Researcher: How does a binder cover exposed hydrophobic side chains while also satisfying the charges and backbone groups around them? That is the problem at this site on the Arf-GAP domain-containing protein of Phytophthora kernoviae.

The target is: MAKSSSANEKHQEERLIQELRDFQRSNVTNRRCFDCNEMMPQYVCLDFNTFVCTACSGIHREFAHRVKSISMSKFTESEVKNMVKFGGNEVNTLCKFYAIMKG

The starting 91-residue minibinder is: MSLQRLAYAVRRYFRDNGSDEVLERIIDQLEEALREADTILDLQMLIIALEIAIEKIERRSNSERARRNVERLKRILEEARRKLEEVKAAQ

Here is the predicted structure of the unmutated complex.
Amino acid sequence: MAKSSSANEKHQEERLIQELRDFQRSNVTNRRCFDCNEMMPQYVCLDFNTFVCTACSGIHREFAHRVKSISMSKFTESEVKNMVKFGGNEVNTLCKFYAIMKG
Amino acid sequence: MSLQRLAYAVRRYFRDNGSDEVLERIIDQLEEALREADTILDLQMLIIALEIAIEKIERRSNSERARRNVERLKRILEEARRKLEEVKAAQ
């Protein structure tokens, strides 16, 4: 039971990361950092549901935004659903920019 | 520097109560961003940044240097609005 439960958790974690990667690949805007346009961002900003590069993830952290490395972090079902269903770099760009400016 | 990165520079400036020299460097970057902007989206973002920056400076300071910087920002904003209408008309 415990061994099966642990293996199940790893498969769920891998599935969620794969779902996020598939979403990233599905749209060209997600393959560029939302903030600086650098190729193949490796982080997600959970506050804006954006794909961002390593350098820009540091800027988000400076402003107390939640960021996760796509390959090195564990994601919840809710976090991936929010990203895939309601997020991505092209969604609500002006609203995100206004929020950046206002704080 | 991208507009999003520049937005964080503006936020940092106000958060840290930055110097007039830092503000003037940011205004230089906003002016460069205007010269480089060629899409409706970029111009809309630039206009938002300029409007918010002007509002925040006017609330903080009444110095001669602050007034000159606000005037410079207002000139950039007017040009950005004009450029936006030009880009829209070309669509």
């Amino acid at each position: 039971m415990a061994k099966s439960s642990s293996a199940n958790e790893k498969h769920q974690e891998e599935r969620l990361i794969q779902e996020l990667r598939d979403f990233q690949r599905s749209n060209v805007t997600n393959r560029r950092c939302f903030d600086c346009n650098e190729m193949m961002p490796q982080y997600v900003c959970l506050d804006f549901n954006t794909f961002v590069c390593t350098a820009c993830s540091g800027i988000h952290r400076e402003f107390a935004h939640r960021v996760k490395s796509i390959s090195m972090s564990k994601f919840t079902e809710s976090e991936v659903k929010n990203m895939v269903k309601f997020g991505g770099n092209e969604v609500n760009t002006l609203c995100k920019f206004y929020a950046i400016m206002k704080g | 520097m991208s507009l999003q990165r520049l937005a964080y520079a503006v936020r940092r400036y106000f958060r840290d109560n930055g110097s007039d020299e830092v503000l003037e460097r940011i205004i230089d970057q906003l002016e460069e961003a205007l010269r480089e902007a060629d899409t409706i989206l970029d111009l809309q973002m630039l206009i938002i940044a300029l409007e918010i920056a002007i509002e925040k400076i006017e609330r903080r300071s009444n110095s001669e240097r602050a007034r000159r910087n606000v005037e410079r920002l207002k000139r950039i904003l007017e040009e950005a609005r004009r450029k936006l209408e030009e880009v829209k008309a070309a669509q």

Modeller: All structures and outcomes here come from computation, with nothing measured. Binder helix 1 runs from the target's F34–C36 loop across I59 and F63 to acidic E62. Binder helix 3 lies along the target's L94, F97, Y98 and M101, reaching basic K102. Each round makes replacements in the running best, initially this design.

Researcher: Imagine a version differing only by M45F+E55W+K56D. How would its affinity compare?

Modeller: Predicted affinity is far lower, and no reliable pose emerges. Beforehand, M45 rests on target F97, E55 pairs with target K102, and K56 grazes the surface. Removing that salt bridge while adding bulky rings may be costly, but the effects can't be separated.

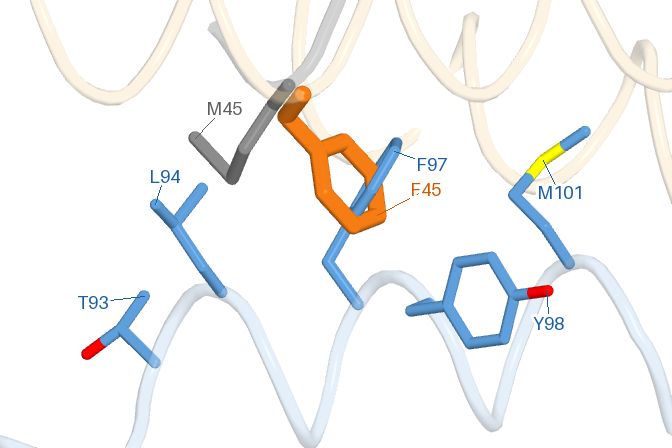
M45F overlaid on the earlier pose, with the old side chain gray, the new one orange, and target residues including L94 and F97 blue. The close-ups each come from a single predicted structure, whose polar contacts are dashed; a bond that most other predictions lack is treated as absent in the text.

Researcher: Would S2T+Q4N strengthen the binder's grip?

Modeller: Yes, predicted binding strengthens, and this becomes the running best. T2 keeps the hydrogen bond to target D35's backbone and adds contact with C36. N4 keeps the bond to target F34's backbone and gains one to D35, though it stops packing against F34. Binder I48 also reaches target L94. Together, the extra methyl and shorter amide seem to fit the loop better.

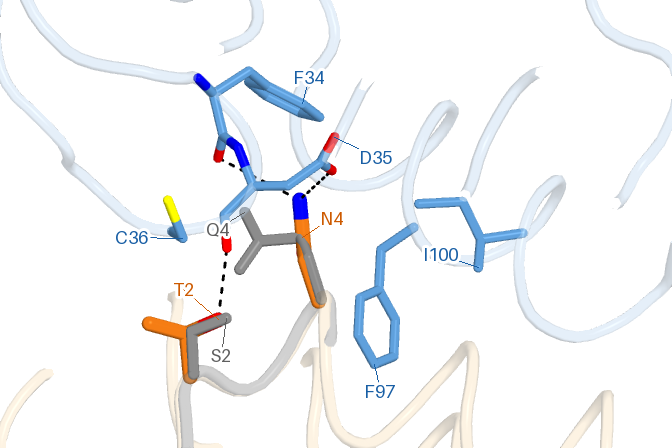
S2T and Q4N beside target F34, D35 and C36.

Researcher: Is binding diminished with Y8F+M45L?

Modeller: Yes, modelled binding is diminished. Lacking a hydroxyl, F8 loses the hydrogen bond to target H60, along with contact with H65. L45 still meets target L94 and F97, but binder Q44 and I48 both leave L94. Either replacement could be responsible.

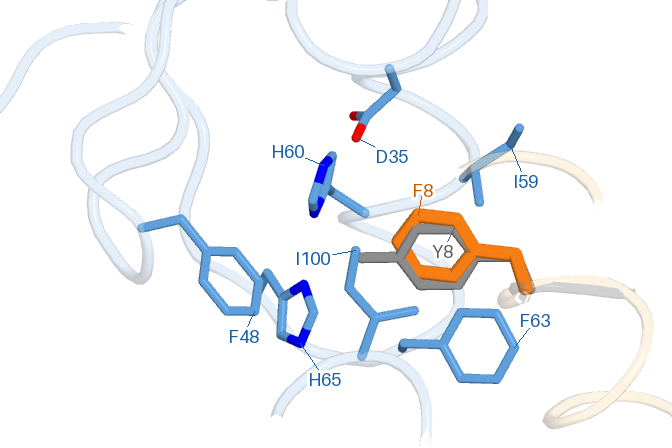
Y8F among target I59, H60, F63 and H65.

Researcher: Does R5Q+V10A+L73V sacrifice binding strength?

Modeller: Yes, a large loss is predicted. R5 lies across target C36, C56 and I59, whereas Q5 finds no lasting partner. A10 still touches target M101, but binder R11 loses its bond to target I100. Position 73 is outside the interface, so any effect there is presumably through the binder's fold.

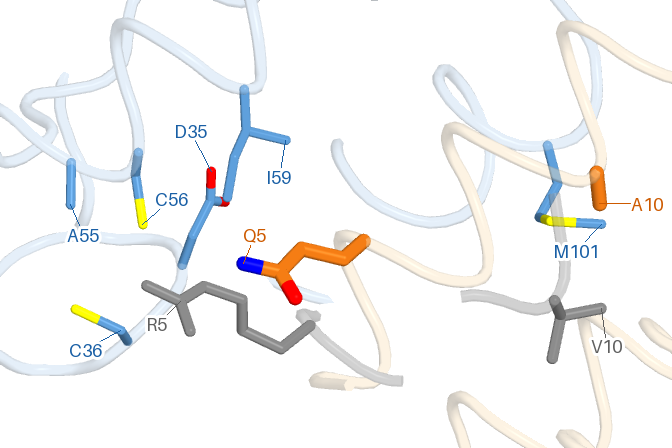
R5Q and V10A with target C36, C56, I59 and M101.

Researcher: Tell me whether N4V+R11K+M45K affects binding.

Modeller: It seems to: predicted binding weakens. V4 loses both hydrogen bonds to the target loop. K45 leaves target L94 and puts a charge beside hydrophobic F97. K11 still bonds to target I100's backbone and adds G103, so the other two replacements look likelier causes.

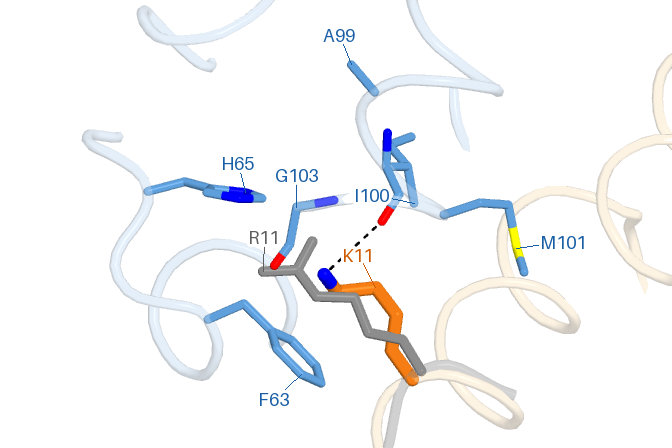
R11K near target F63, I100 and G103.

Researcher: Would Q44E+M45L bind better or worse than the running best?

Modeller: Worse, by prediction. E44 only brushes target L94, where Q44 sits against it. L45 keeps methionine's partners, yet binder I48 again loses L94. That recurs with M45L, suggesting that branching here disturbs neighbouring packing.

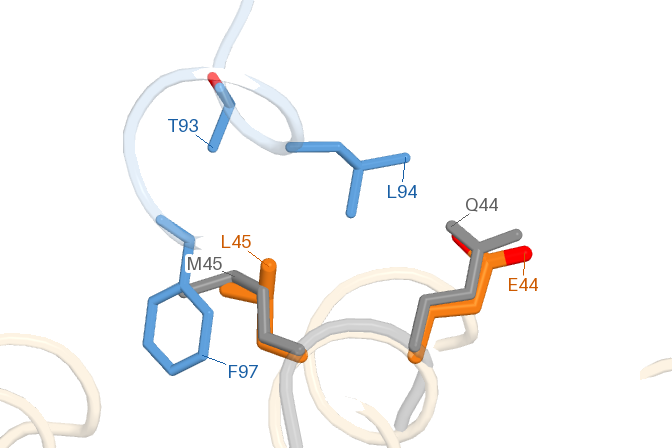
Q44E and M45L facing target T93, L94 and F97.

Researcher: Suppose the only change is A7W+M45I. How does affinity compare?

Modeller: It is expected to be much lower. Small A7 tucks against target F97 and M101, while W7 spreads toward D35, I59, H60 and F63. Binder T2 and N4 lose their loop hydrogen bonds, and I45 leaves target L94. Despite its new contacts, the ring may wedge helix 1 out of position.

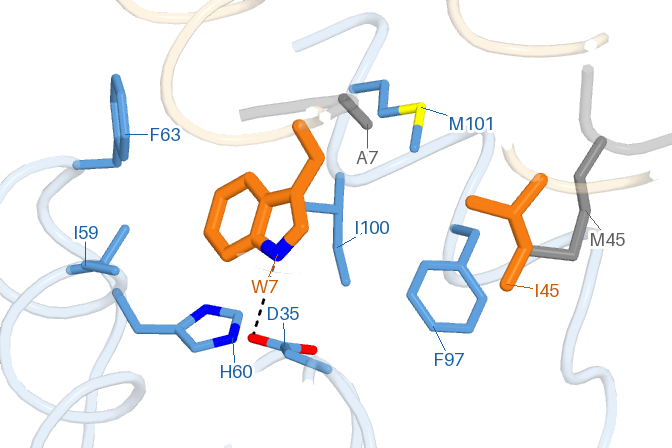
A7W and M45I with target D35, F63, F97 and M101.

Researcher: Would R5S+Q44I tighten the grip?

Modeller: No, the predicted grip weakens sharply, with no dependable placement of the binder. Serine probably cannot span target C36, C56 and I59 as R5 does, and branched isoleucine may fit target L94 less well than Q44.

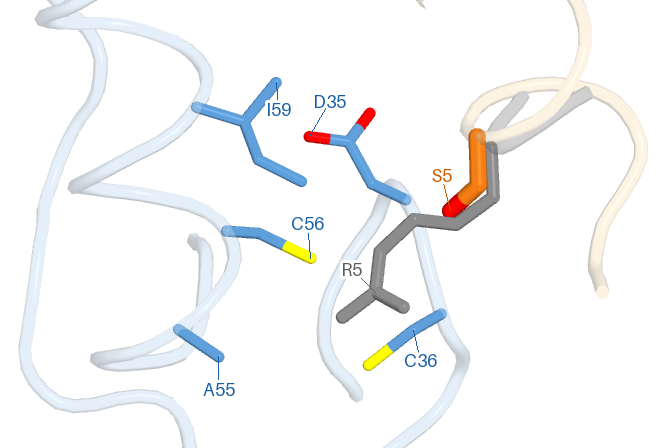
R5S near target C36, C56 and I59.

Researcher: Is binding diminished in the R12E+A49F variant?

Modeller: Yes, greatly in the prediction, and the pose is uncertain. R12 forms a salt bridge with target E62, which glutamate would tend to repel. A49 sits against target F97 and M101, where a phenyl ring may lack room.

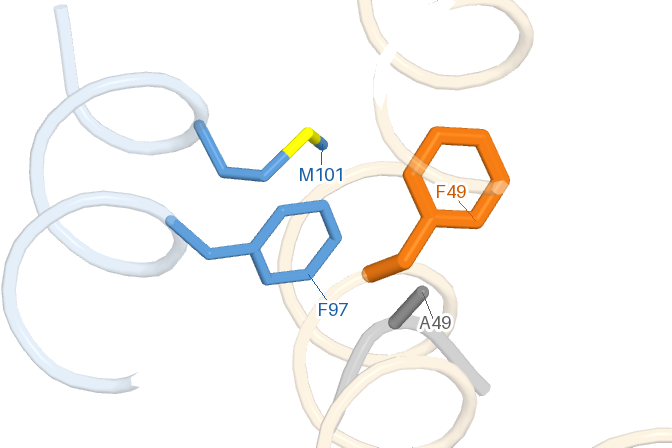
A49F beside target F97 and M101.

Researcher: Does A7E+I52M cost binding strength?

Modeller: Yes, much of the computed strength goes, and no convincing complex forms. Glutamate would push a charge into A7's hydrophobic spot against target F97 and M101, a plausible penalty. Methionine might also alter I52's fit against target Y98, M101 and K102.

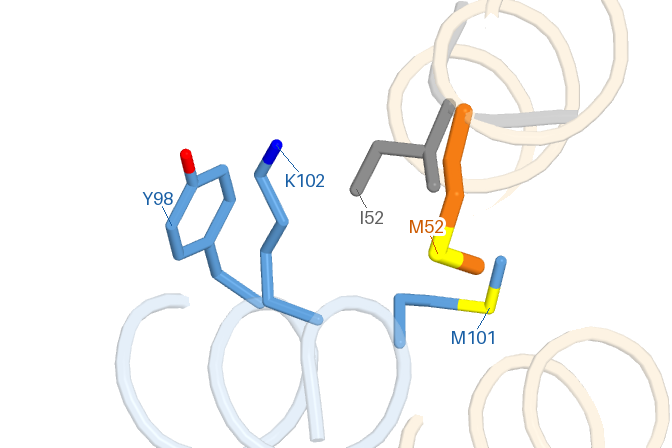
I52M overlaid on the earlier pose, near target Y98, M101 and K102.

Researcher: Tell me whether R11Q+R12K+Q44M makes a difference.

Modeller: It appears to: modelled binding weakens greatly. Yet K12 keeps the salt bridge to target E62, M44 stays on L94, and Q11 shifts its backbone bond from target I100 to M101. Binder R15 and L41 lose some packing, but the contacts don't explain so large a drop.

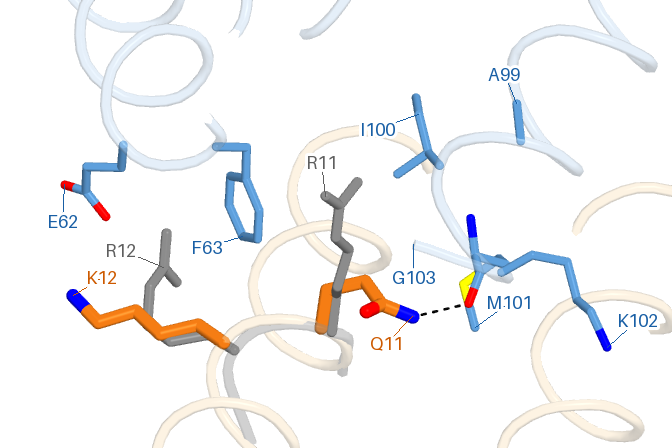
R11Q and R12K with target E62, F63, I100 and M101.

Researcher: Would L3V+R5K+E55D bind better or worse?

Modeller: Far worse, as modelled. V3 settles closer against target F97, but K5 misses target I59 and D55 loses the salt bridge to K102. Binder Y8 also packs less against target H60 and H65. Keeping the charges while shortening their reach may contribute.

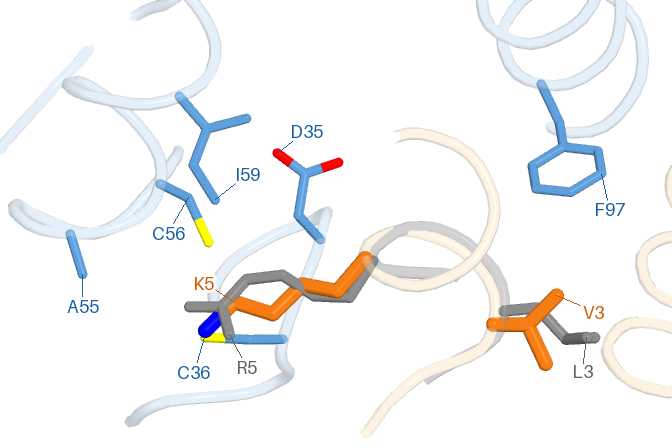
L3V and R5K with target C36, C56, I59 and F97.

Researcher: Picture the running best with N4D+R11H+E55Y. What happens to affinity?

Modeller: Predicted affinity falls steeply, leaving no trustworthy pose. N4 hydrogen-bonds to target D35, so aspartate would set like charges together. R11's bond to target I100 is also at risk, and tyrosine cannot reproduce E55's salt bridge. Their shares are unknown.

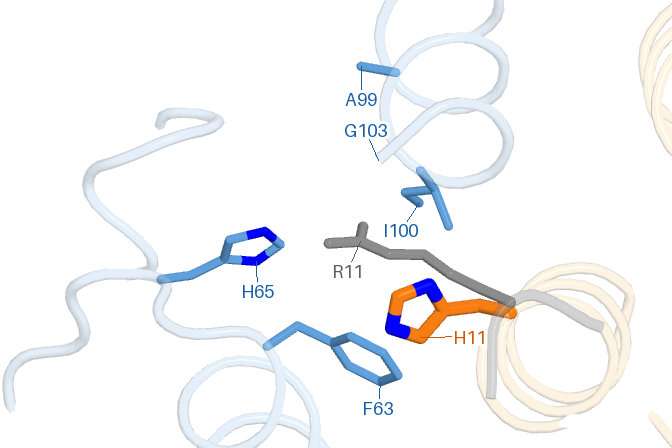
R11H overlaid on the earlier pose, near target F63, I100 and G103.

Researcher: Would R5Q+E85A strengthen the grip?

Modeller: No, predicted binding stays roughly where it is, and the running best stands. Q5 keeps target C36 but loses C56 and I59, while position 85 is away from the interface. Arginine therefore seems dispensable here, which points to V10A, L73V or the combination for the earlier R5Q variant's loss.

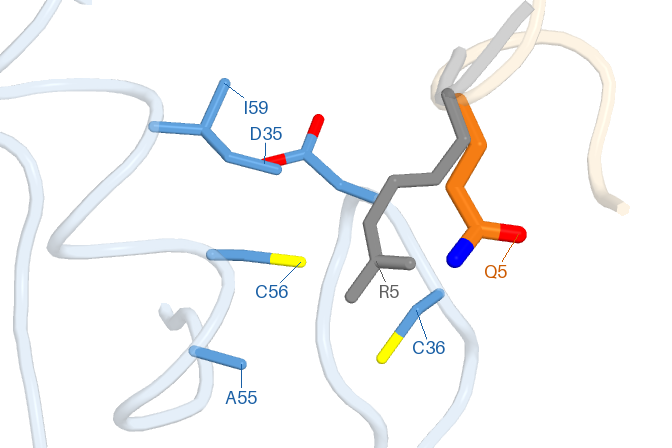
R5Q beside target C36, C56 and I59.

Researcher: Is binding diminished with T2I+L3K?

Modeller: Yes, computed binding is much diminished, and the binder has no clear placement. Isoleucine lacks T2's hydroxyl, a likely partner for target D35's backbone. Lysine brings a charge to where L3 skims target F97. Either might unsettle this end of the helix.

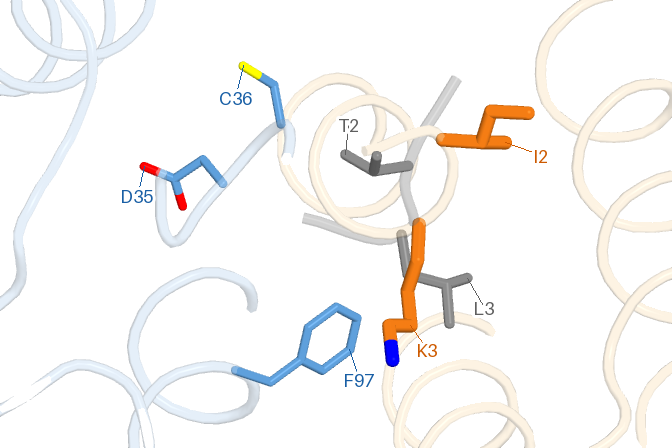
T2I and L3K overlaid on the earlier pose, near target D35, C36 and F97.

Researcher: Does Y8F+R11A+R67K sacrifice strength?

Modeller: No, predicted strength improves, and this becomes the running best. F8 gives up the bond to target H60 but stays against I59, H60, F63 and I100. A11 keeps target F63 without the backbone bond to I100, and position 67 remains outside the interface. Binder A7 gains target I100, while E55 loses its salt bridge. Helix 1 may seat more snugly, but Y8F also appears in a losing variant, and no single replacement earns the credit.

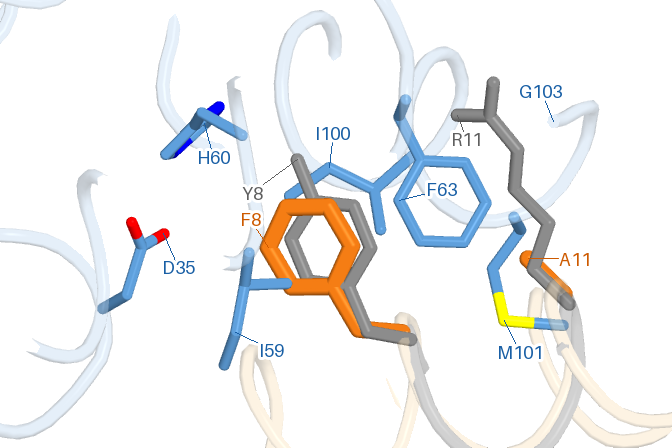
Y8F and R11A among target I59, H60, F63 and I100.

Researcher: Tell me whether A7M+M45W+I52M affects binding.

Modeller: It seems to: predicted binding weakens severely, without a credible pose. A7, M45 and I52 all meet the target helix carrying F97 and M101. Extra bulk at 7 and 45 may hold the surfaces apart.

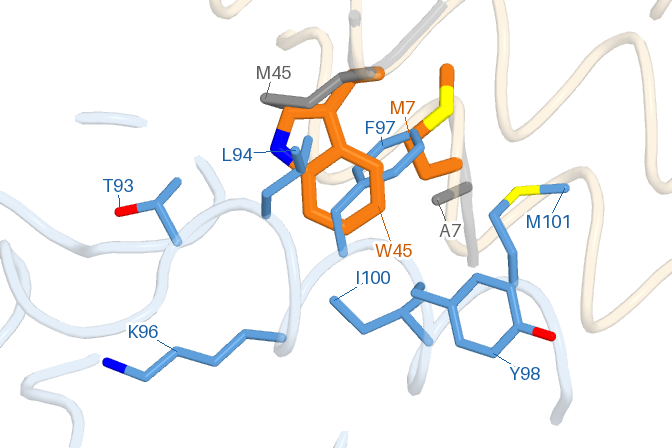
A7M and M45W overlaid on the earlier pose, near target L94, F97 and M101.

Researcher: Would F8K+R15Y+A49E bind better or worse?

Modeller: Much worse, by prediction, with the arrangement unresolved. F8 and A49 cover largely hydrophobic target patches, where burying charges is probably costly. Tyrosine also removes R15's charge pairing with target E62.

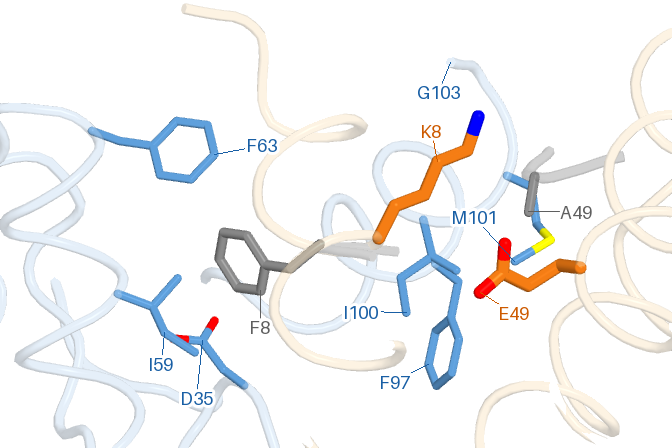
F8K and A49E with target I59, F63, F97 and M101.

Researcher: Which design comes out best overall?

Modeller: The one carrying S2T+Q4N+Y8F+R11A+R67K. It is predicted to bind far better than the start, with a confidently modelled interface.

Its sequence is: MTLNRLAFAVARYFRDNGSDEVLERIIDQLEEALREADTILDLQMLIIALEIAIEKIERRSNSERAKRNVERLKRILEEARRKLEEVKAAQ

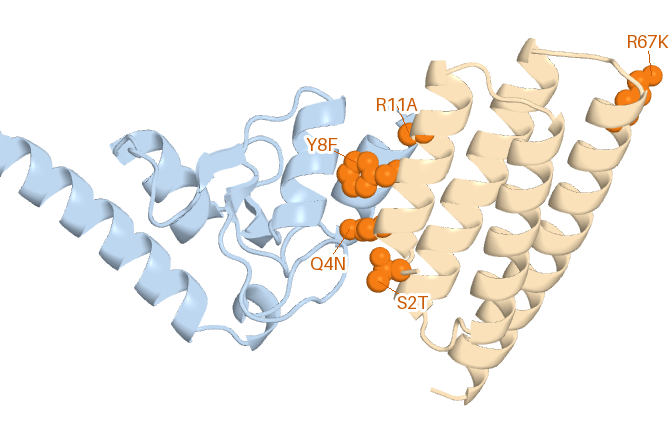
The final complex, with the target pale blue, the binder pale orange, and side chains that differ from the start as orange spheres.

Researcher: What does this target want from a binder?

Modeller: The predictions favor short hydrogen-bonding residues, T2 and N4, at the target's F34–C36 loop, and an aromatic ring at binder position 8 against target I59, H60, F63 and I100, with F8 doing well alongside A11. They favor small A7 and A49 against target F97 and M101, with binder V10, L41, Q44, M45, I48 and I52 covering the rest of that helix. Binder R12 and R15 supply positive charge for target E62, while position 5 can tolerate glutamine.

Because replacements come in groups, each preference is an inference. The predictions argue against bulk at 7, 45 and 49, charges in the hydrophobic centre, acids facing target D35 or E62, and giving up the hydrogen bonds to the loop.